Biochemist: The target is a bacterial plasmid stabilization protein: MAGSIDLDWSDDALADLDRFAAFLQQQSPELAAIVAEEIIARAQLLSRHPKLGRPISTREEYRQIVMQVLGGTYVFQYRYDGNRIVMLRVFHGREAR
The starting binder is a nanobody, numbered sequentially along its chain: QVQLQESGGGLVQAGGSLRLSCAVSGITFSEAMMYWYRQAPGKQRELVAIIYGSRFTIYADSAKGRFTISRDNTKNTVYLQMDNLKPEDTAVYYCNAVINGVRYWGQGTQVTVSS

Computed backbone of the complex, before any changes:
Amino acid sequence: MAGSIDLDWSDDALADLDRFAAFLQQQSPELAAIVAEEIIARAQLLSRHPKLGRPISTREEYRQIVMQVLGGTYVFQYRYDGNRIVMLRVFHGREAR
Amino acid sequence: QVQLQESGGGLVQAGGSLRLSCAVSGITFSEAMMYWYRQAPGKQRELVAIIYGSRFTIYADSAKGRFTISRDNTKNTVYLQMDNLKPEDTAVYYCNAVINGVRYWGQGTQVTVSS
């Protein structure tokens, strides 16, 4: 709690989560929950390591990191302004190519 | 220390409604993925609903259309609105939070639906 950077999700990033969950819920709500939980947990690592992702433009506050989640590759795009993190987008690895 | 405290359970007749609450302390509530589970006698604990952030929700098939999960970050509280209750909804309902890969459970609140 103390020493962690606040992390929020933009509407677009929440919609990305909805897209992943909607696909998986066709199989089971429990599977969708497991995957969402892991994606969120991986994003939350950024609260302790906000500069872990690399800058994706000349504006260094916009960053991207690639992470493995339950056998899938996910690209997390976020903004870190020194005080807080906002998750901007989450893509499955094939979507980000 | 983390505390999750459920309330709002009780006895209700079939067709009735209840609203469960879970007050959370000791974690950054706005970042927590919040769950409701339930466990009926002789059955395994099952997922009812999930909420994360302002709008990300997942519902079990048994809850869709009848139950609504919501949260109030100013009160550090998650809710489960249960409508059109059936005897099959009789169970202990548990609040659950996950943040940074760590899972926290409440003590549960009993919901009993009589016919």

Structural biologist: Every structure and binding outcome here is a computational prediction, not a measurement.

Biochemist: Tell me what Y52V/I58F does to affinity for the target.

Structural biologist: It lowers predicted affinity sharply. In the parent's CDR2, Tyr52 hydrogen-bonds to target Trp9 and rests against it and Ile40, while Ile58 lies across target Ala21, Gln25, Pro29, Ala32 and Ala33. The candidate has no reliable placement, and either swap could be responsible. The starting design remains the parent.

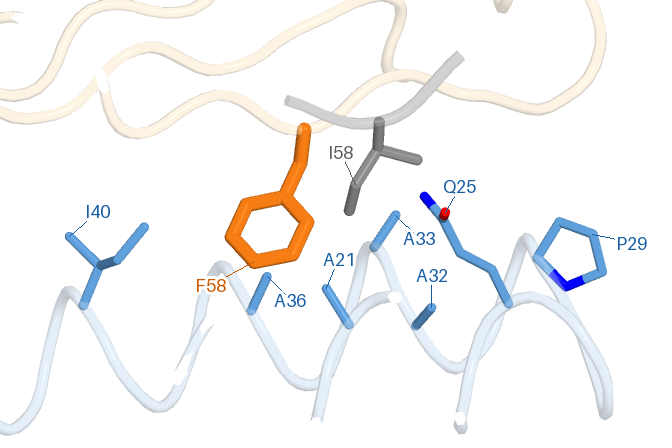
I58F near target Gln25, Pro29 and Ala32, with the old side chain gray, the new one orange and target residues blue. These views use one predicted model apiece and draw its polar contacts as dashes; a bond that most other predictions lack is treated as absent in the text.

Biochemist: Is the Y52R candidate a better binder than the parent?

Structural biologist: No, it's predicted to be far poorer, and its position on the target is uncertain. Arginine replaces a ring with a flexible, charged chain, which probably suits the nonpolar surface of target Trp9 and Ile40 badly. The parent stays.

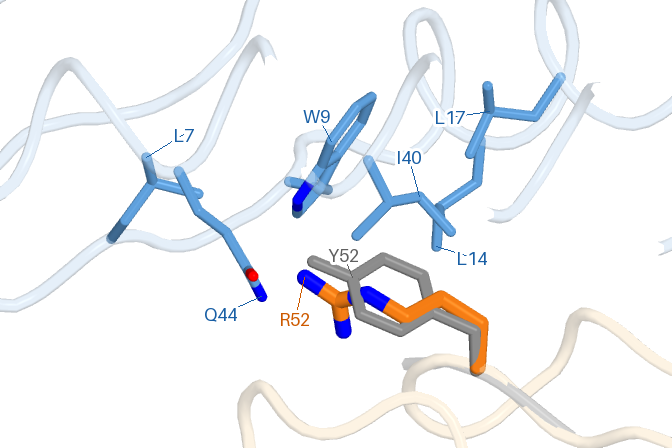
Y52R laid onto the parent's pose, near target Trp9, Leu14 and Ile40.

Biochemist: Is G101V neutral as far as binding goes?

Structural biologist: Yes, neutral in the predictions. The binder's Gly101, in CDR3, has no consistent contact, and valine only grazes target Ala41, apparently too little to matter. The swap isn't kept.

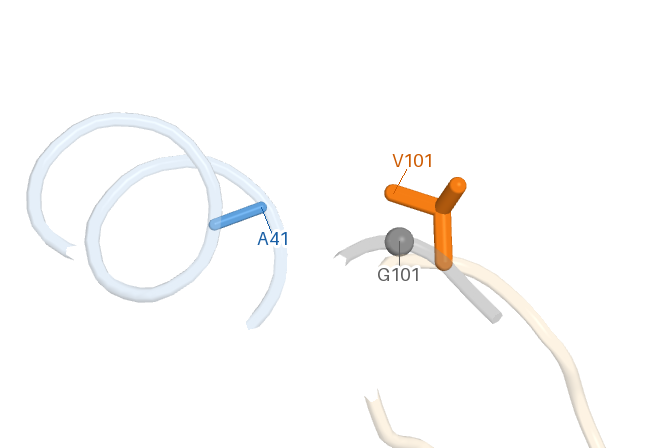
G101V beside target Ala41.

Biochemist: What verdict would you give M33L/F56Y/V98Q?

Structural biologist: Unfavorable; predicted binding falls steeply. The parent's Met33, in CDR1, sits against target Ala36, Glu37 and Ile40. Its Phe56, in CDR2, covers target Leu17, Asp18, Ala21 and Ala36, and its Val98, in CDR3, meets target Glu37. Two swaps add polar groups to packed surfaces, which may be costly, but without a dependable model I can't apportion blame. None is kept.

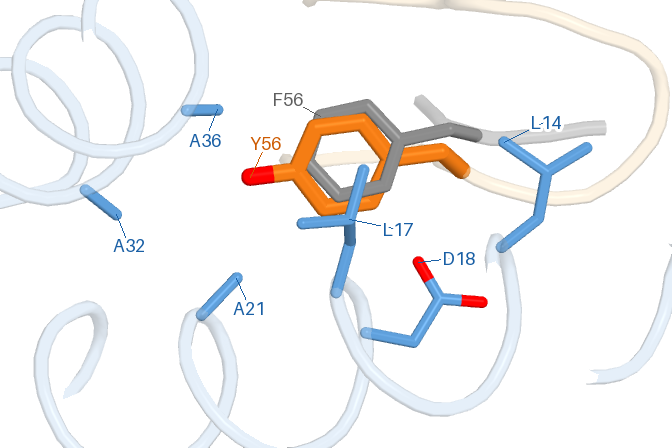
F56Y among target Leu17, Asp18, Ala21 and Ala36.

Biochemist: What does I27L/Y59R/I99Q do to affinity?

Structural biologist: It lowers predicted affinity, so the parent stands. Binder position 27 makes no lasting contact either way, and Arg59 skims target Gln25 and Pro29 as tyrosine does. The binder's Gln99 loses isoleucine's faint touch on target Gln44, while its Phe56 gains target Ile40. These small shifts don't explain the decline.

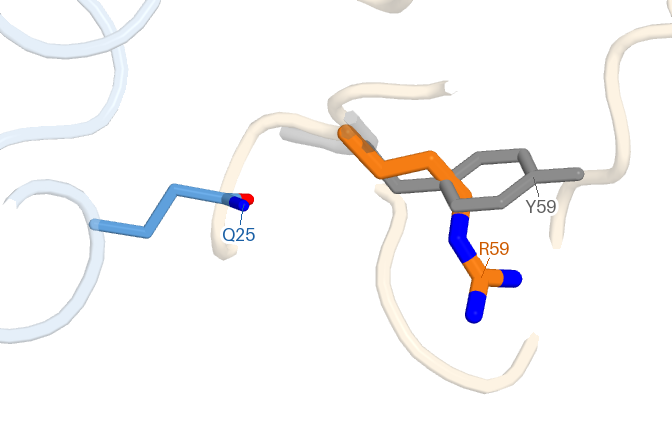
Y59R beside target Gln25.

Biochemist: Does Y52F/I58Q make a better binder than the parent?

Structural biologist: No, a poorer one by prediction, and it's dropped. The binder's Phe52 loses the hydrogen bond to target Trp9 but packs against Trp9, Leu14, Leu17 and Ile40, and its Arg55 picks up target Ala15. Its Gln58 trades isoleucine's broad packing for a hydrogen bond to target Gln25. I suspect that trade, though neither swap is isolated.

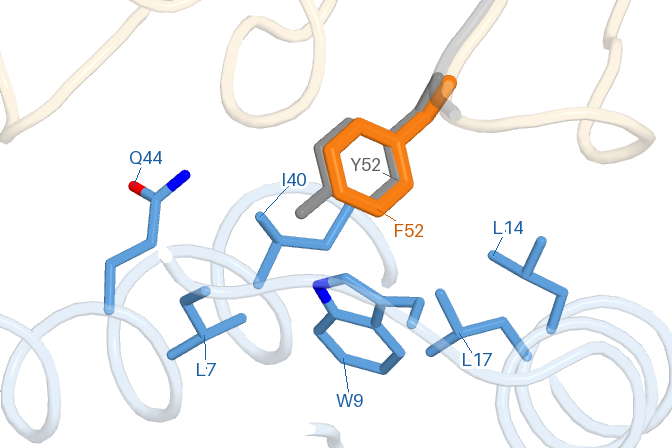
Y52F near target Trp9, Leu14, Leu17 and Ile40.

Biochemist: Is M33L on its own a neutral change?

Structural biologist: No, it's predicted to be beneficial, and this candidate becomes the parent. The binder's Leu33 keeps target Glu37 and Ile40 while giving up Ala36. The contacts alone don't explain the gain; perhaps the less flexible leucine costs less to hold in place. This also points to F56Y, V98Q or both as the trouble in the earlier triple swap.

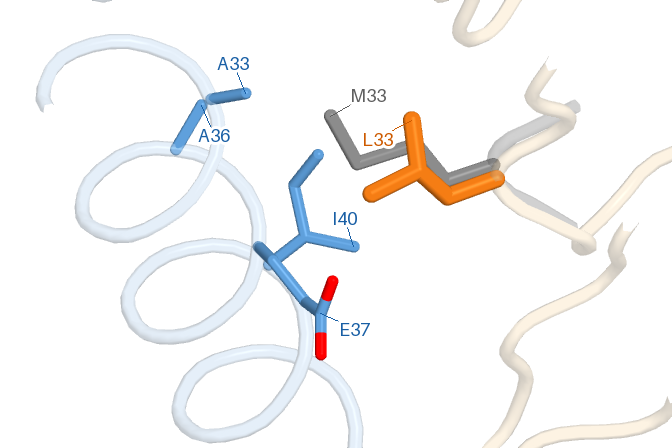
M33L near target Ala36, Glu37 and Ile40.

Biochemist: What's your verdict on L33F/Y52H/G101L?

Structural biologist: Unfavorable; computed binding drops heavily, and no trustworthy arrangement emerges. The binder's Phe33 may crowd target Glu37 and Ile40, and its His52 offers target Trp9 a smaller, more polar ring. With Leu101 added too, the causes can't be separated. The parent is unchanged.

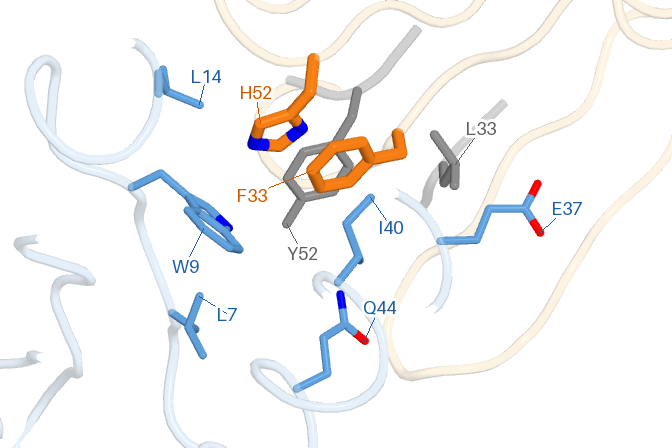
Y52H and L33F near target Trp9, Glu37 and Ile40.

Biochemist: Tell me how I50V/T57Y/N100R affects affinity.

Structural biologist: It raises predicted affinity, and all three swaps pass into the new parent. In CDR3, Arg100 keeps asparagine's backbone hydrogen bond to target Gln44, adds packing against that residue, and exchanges a hydrogen bond to target Arg48 for one to Ser4. In CDR2, Val50 loosens its contact with target Ala33, and Tyr57 brushes target Gln25, where threonine has no regular contact. Arginine's longer reach is a plausible contributor, but the credit is shared.

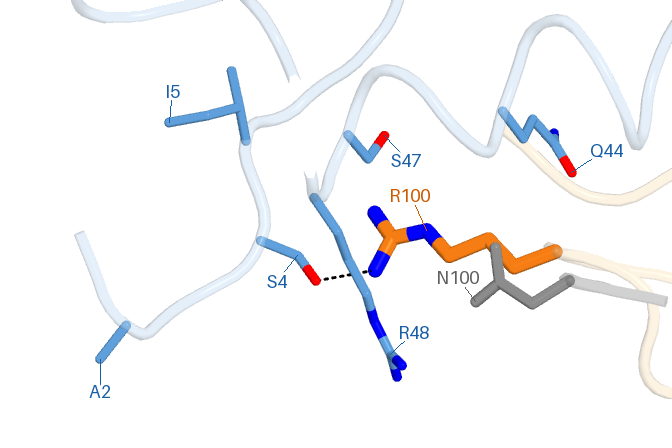
N100R near target Ser4, Gln44 and Arg48.

Biochemist: Is the E31D candidate better than this parent?

Structural biologist: No, it's modelled as a poorer binder and set aside. Glu31, in the binder's CDR1, hydrogen-bonds to the backbone of target Leu7, despite the like charge of target Asp6 nearby. Aspartate, one carbon shorter, loses that bond and retains only the backbone bond to target Gln44. The binder's Arg55 also leaves target Ala15. Reach seems to matter here.

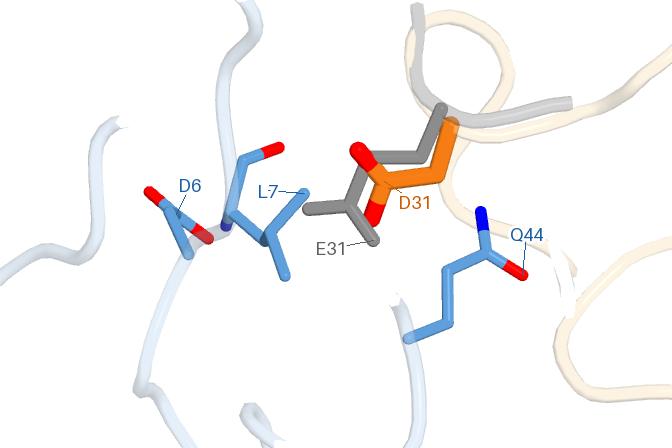
E31D near target Asp6, Leu7 and Gln44.

Biochemist: Is E31G/S54Q/Y59L neutral for binding?

Structural biologist: No, it's predicted to be detrimental, so the parent holds. The binder's Gly31 keeps the backbone bond to target Gln44 and removes the repulsion from Asp6, but loses the bond to Leu7, as aspartate does. Its CDR2 positions 54 and 59 remain marginal contacts. Binder Leu33, Arg55 and Arg100 also lose packing on target Ile40, Ala15 and Gln44, respectively. The missing Leu7 bond fits both results, though here it's one change among several.

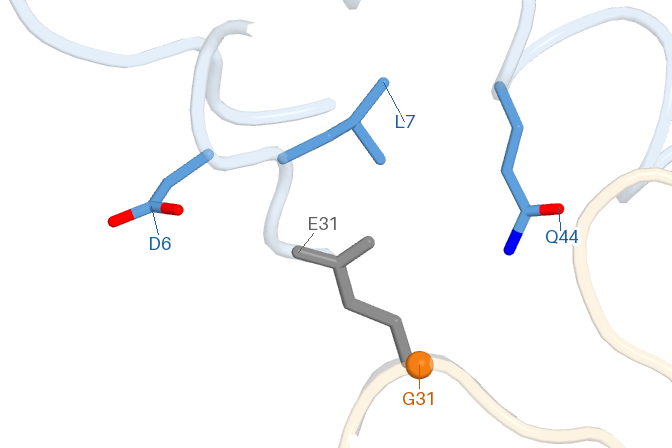
E31G near target Asp6, Leu7 and Gln44.

Biochemist: What verdict does Y52F/I99L get?

Structural biologist: Favorable; predicted binding goes up, and this is now the parent. The binder's Phe52 gives up the hydrogen bond to target Trp9, keeps packing on Trp9, Leu14 and Ile40, and adds Leu17. Its Leu99 just grazes target Gln44, like isoleucine, and its Arg55 loses target Ala15. I infer that this greasy patch suits a ring without a hydroxyl, although I99L may contribute. It also strengthens my suspicion of I58Q earlier.

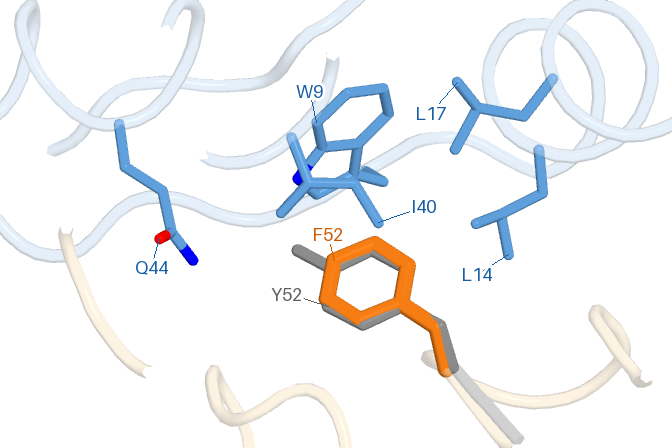
Y52F among target Trp9, Leu14, Leu17 and Ile40.

Biochemist: What does F52W do to affinity?

Structural biologist: It greatly lowers predicted affinity. The binder's Trp52 still meets target Leu17 and Ile40 but loses Trp9 and Leu14, and its Arg100 stops packing against target Gln44. The double ring is probably too large to sit as phenylalanine does, so the parent keeps Phe52.

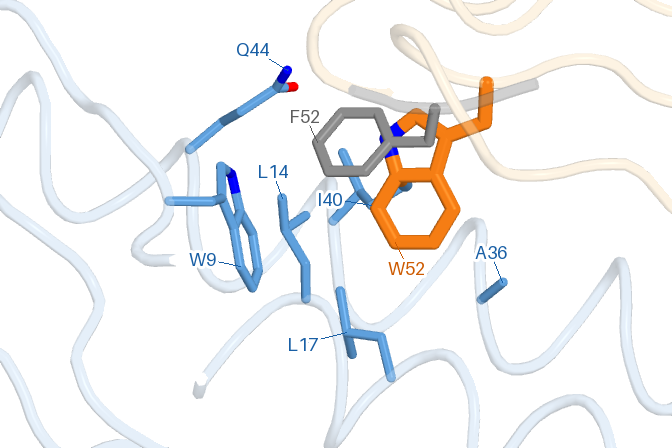
F52W near target Trp9, Leu14, Leu17 and Ile40.

Biochemist: Does I58L/Y59G/L99D bind better than the parent?

Structural biologist: No, far worse in the predictions, and it's discarded. The binder's Leu58 only skims the patch around target Gln25, Pro29 and Ala32 that isoleucine fills, though Gly59 gains a backbone hydrogen bond to target Gln25. Binder Asp99 drifts off target Gln44, neighboring Arg100 loses both its bond and its packing there, and Phe52 loses target Leu17. Both ends of the interface loosen, with no single swap clearly responsible.

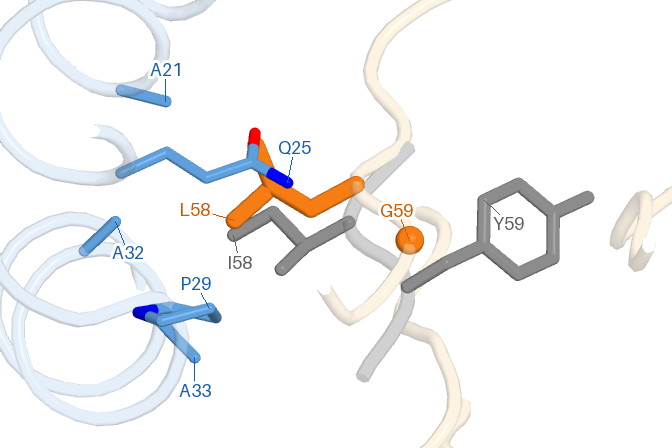
I58L and Y59G near target Gln25, Pro29 and Ala32.

Biochemist: Is L33V/F56S a neutral change?

Structural biologist: No, it's computed to be strongly detrimental, with no well-defined complex. Both binder side chains shrink: valine offers less to target Glu37 and Ile40, and serine can hardly replace a ring spanning target Leu17, Asp18, Ala21 and Ala36. The parent carries on.

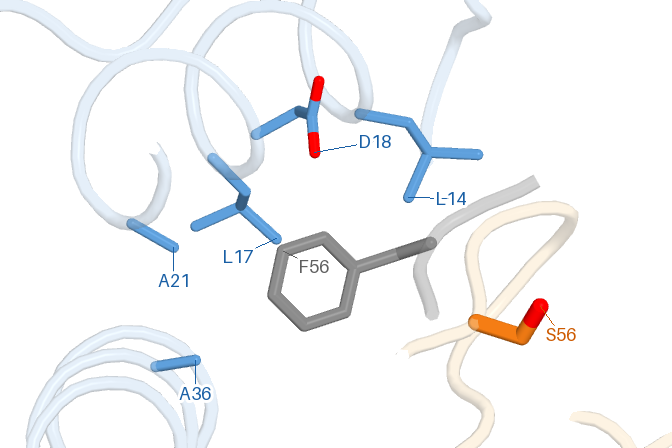
F56S laid onto the parent's pose, near target Leu17, Asp18, Ala21 and Ala36.

Biochemist: What verdict would you give L33I/S54K/Y57A?

Structural biologist: Unfavorable; predicted binding goes far down, and the candidate is dropped. Binder residue 33 moves from target Glu37 and Ile40 to Ala21 and Gln25. Binder residue 54 leaves the edge of target Asp11 and Leu14 for a backbone hydrogen bond with Glu37, and Ala57 loses tyrosine's light touch on target Gln25. This suggests the whole nanobody docks differently, though I can't tell which swap causes that.

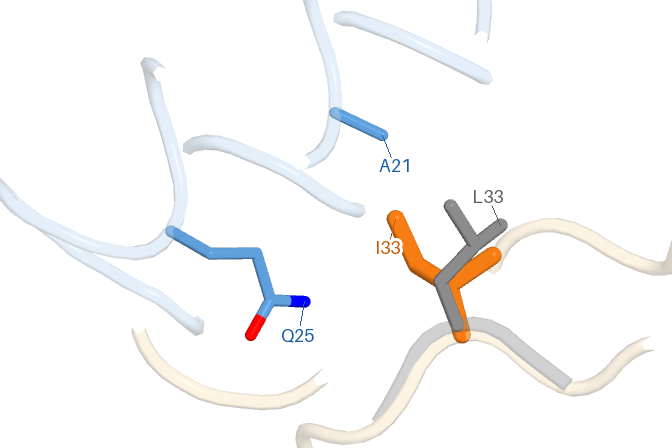
L33I near target Ala21 and Gln25, with the parent laid onto the new pose.

Biochemist: Tell me what L33V alone does to affinity.

Structural biologist: It leaves predicted affinity about unchanged, so the parent keeps leucine. The binder's Val33 loses target Glu37 but holds Ile40, which appears sufficient. That makes F56S the likely cause of the collapse with L33V/F56S.

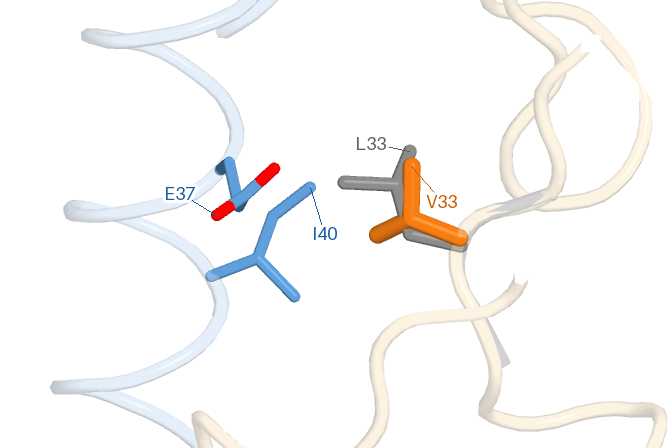
L33V beside target Glu37 and Ile40.

Biochemist: Which design comes out best overall?

Structural biologist: The current parent, carrying M33L/I50V/Y52F/T57Y/I99L/N100R. It is predicted to bind far better than the start, with a confidently modelled interface.
Its sequence is: QVQLQESGGGLVQAGGSLRLSCAVSGITFSEALMYWYRQAPGKQRELVAVIFGSRFYIYADSAKGRFTISRDNTKNTVYLQMDNLKPEDTAVYYCNAVLRGVRYWGQGTQVTVSS

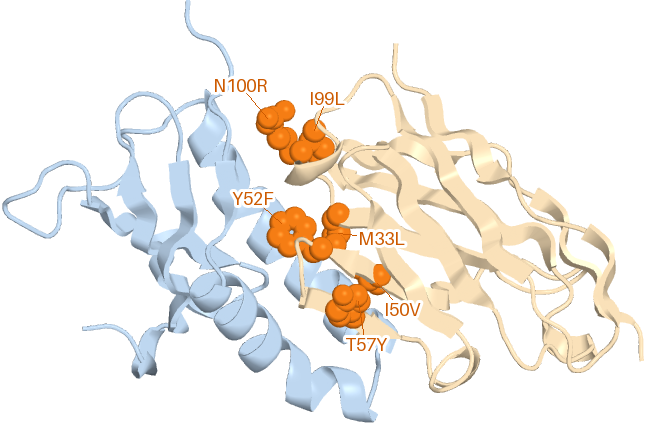
The whole final complex, with the target pale blue, the binder pale orange and side chains that differ from the start as orange spheres.

Biochemist: So what does this target want from a binder?

Structural biologist: The predictions favor closely fitted nonpolar side chains against its helical face. Binder position 52 does best with a single six-membered ring, phenylalanine in the best design, against target Trp9, Leu14, Leu17 and Ile40. The binder's Phe56 covers target Leu17, Asp18, Ala21 and Ala36, and its Ile58 fills the patch around target Pro29. Binder position 33 favors leucine or valine against target Ile40.

Around that core, the models favor glutamate at binder position 31, long enough to reach the backbone of target Leu7, and the best design has Arg100 against target Gln44. The binder's Tyr35 hydrogen-bonds to target Glu37 and its Arg103 forms a salt bridge there, while its Leu47 and Arg55 pack on target Pro29 and Leu14, respectively. Those four are never swapped, so their importance is untested.

In the binder, the predictions argue against arginine or tryptophan at 52, shortening Glu31, and losing the ring at 56. Every candidate replacing Ile58 also fares worse, though always with other swaps present. A new hydrogen bond at the rim doesn't appear to compensate for lost packing in the core.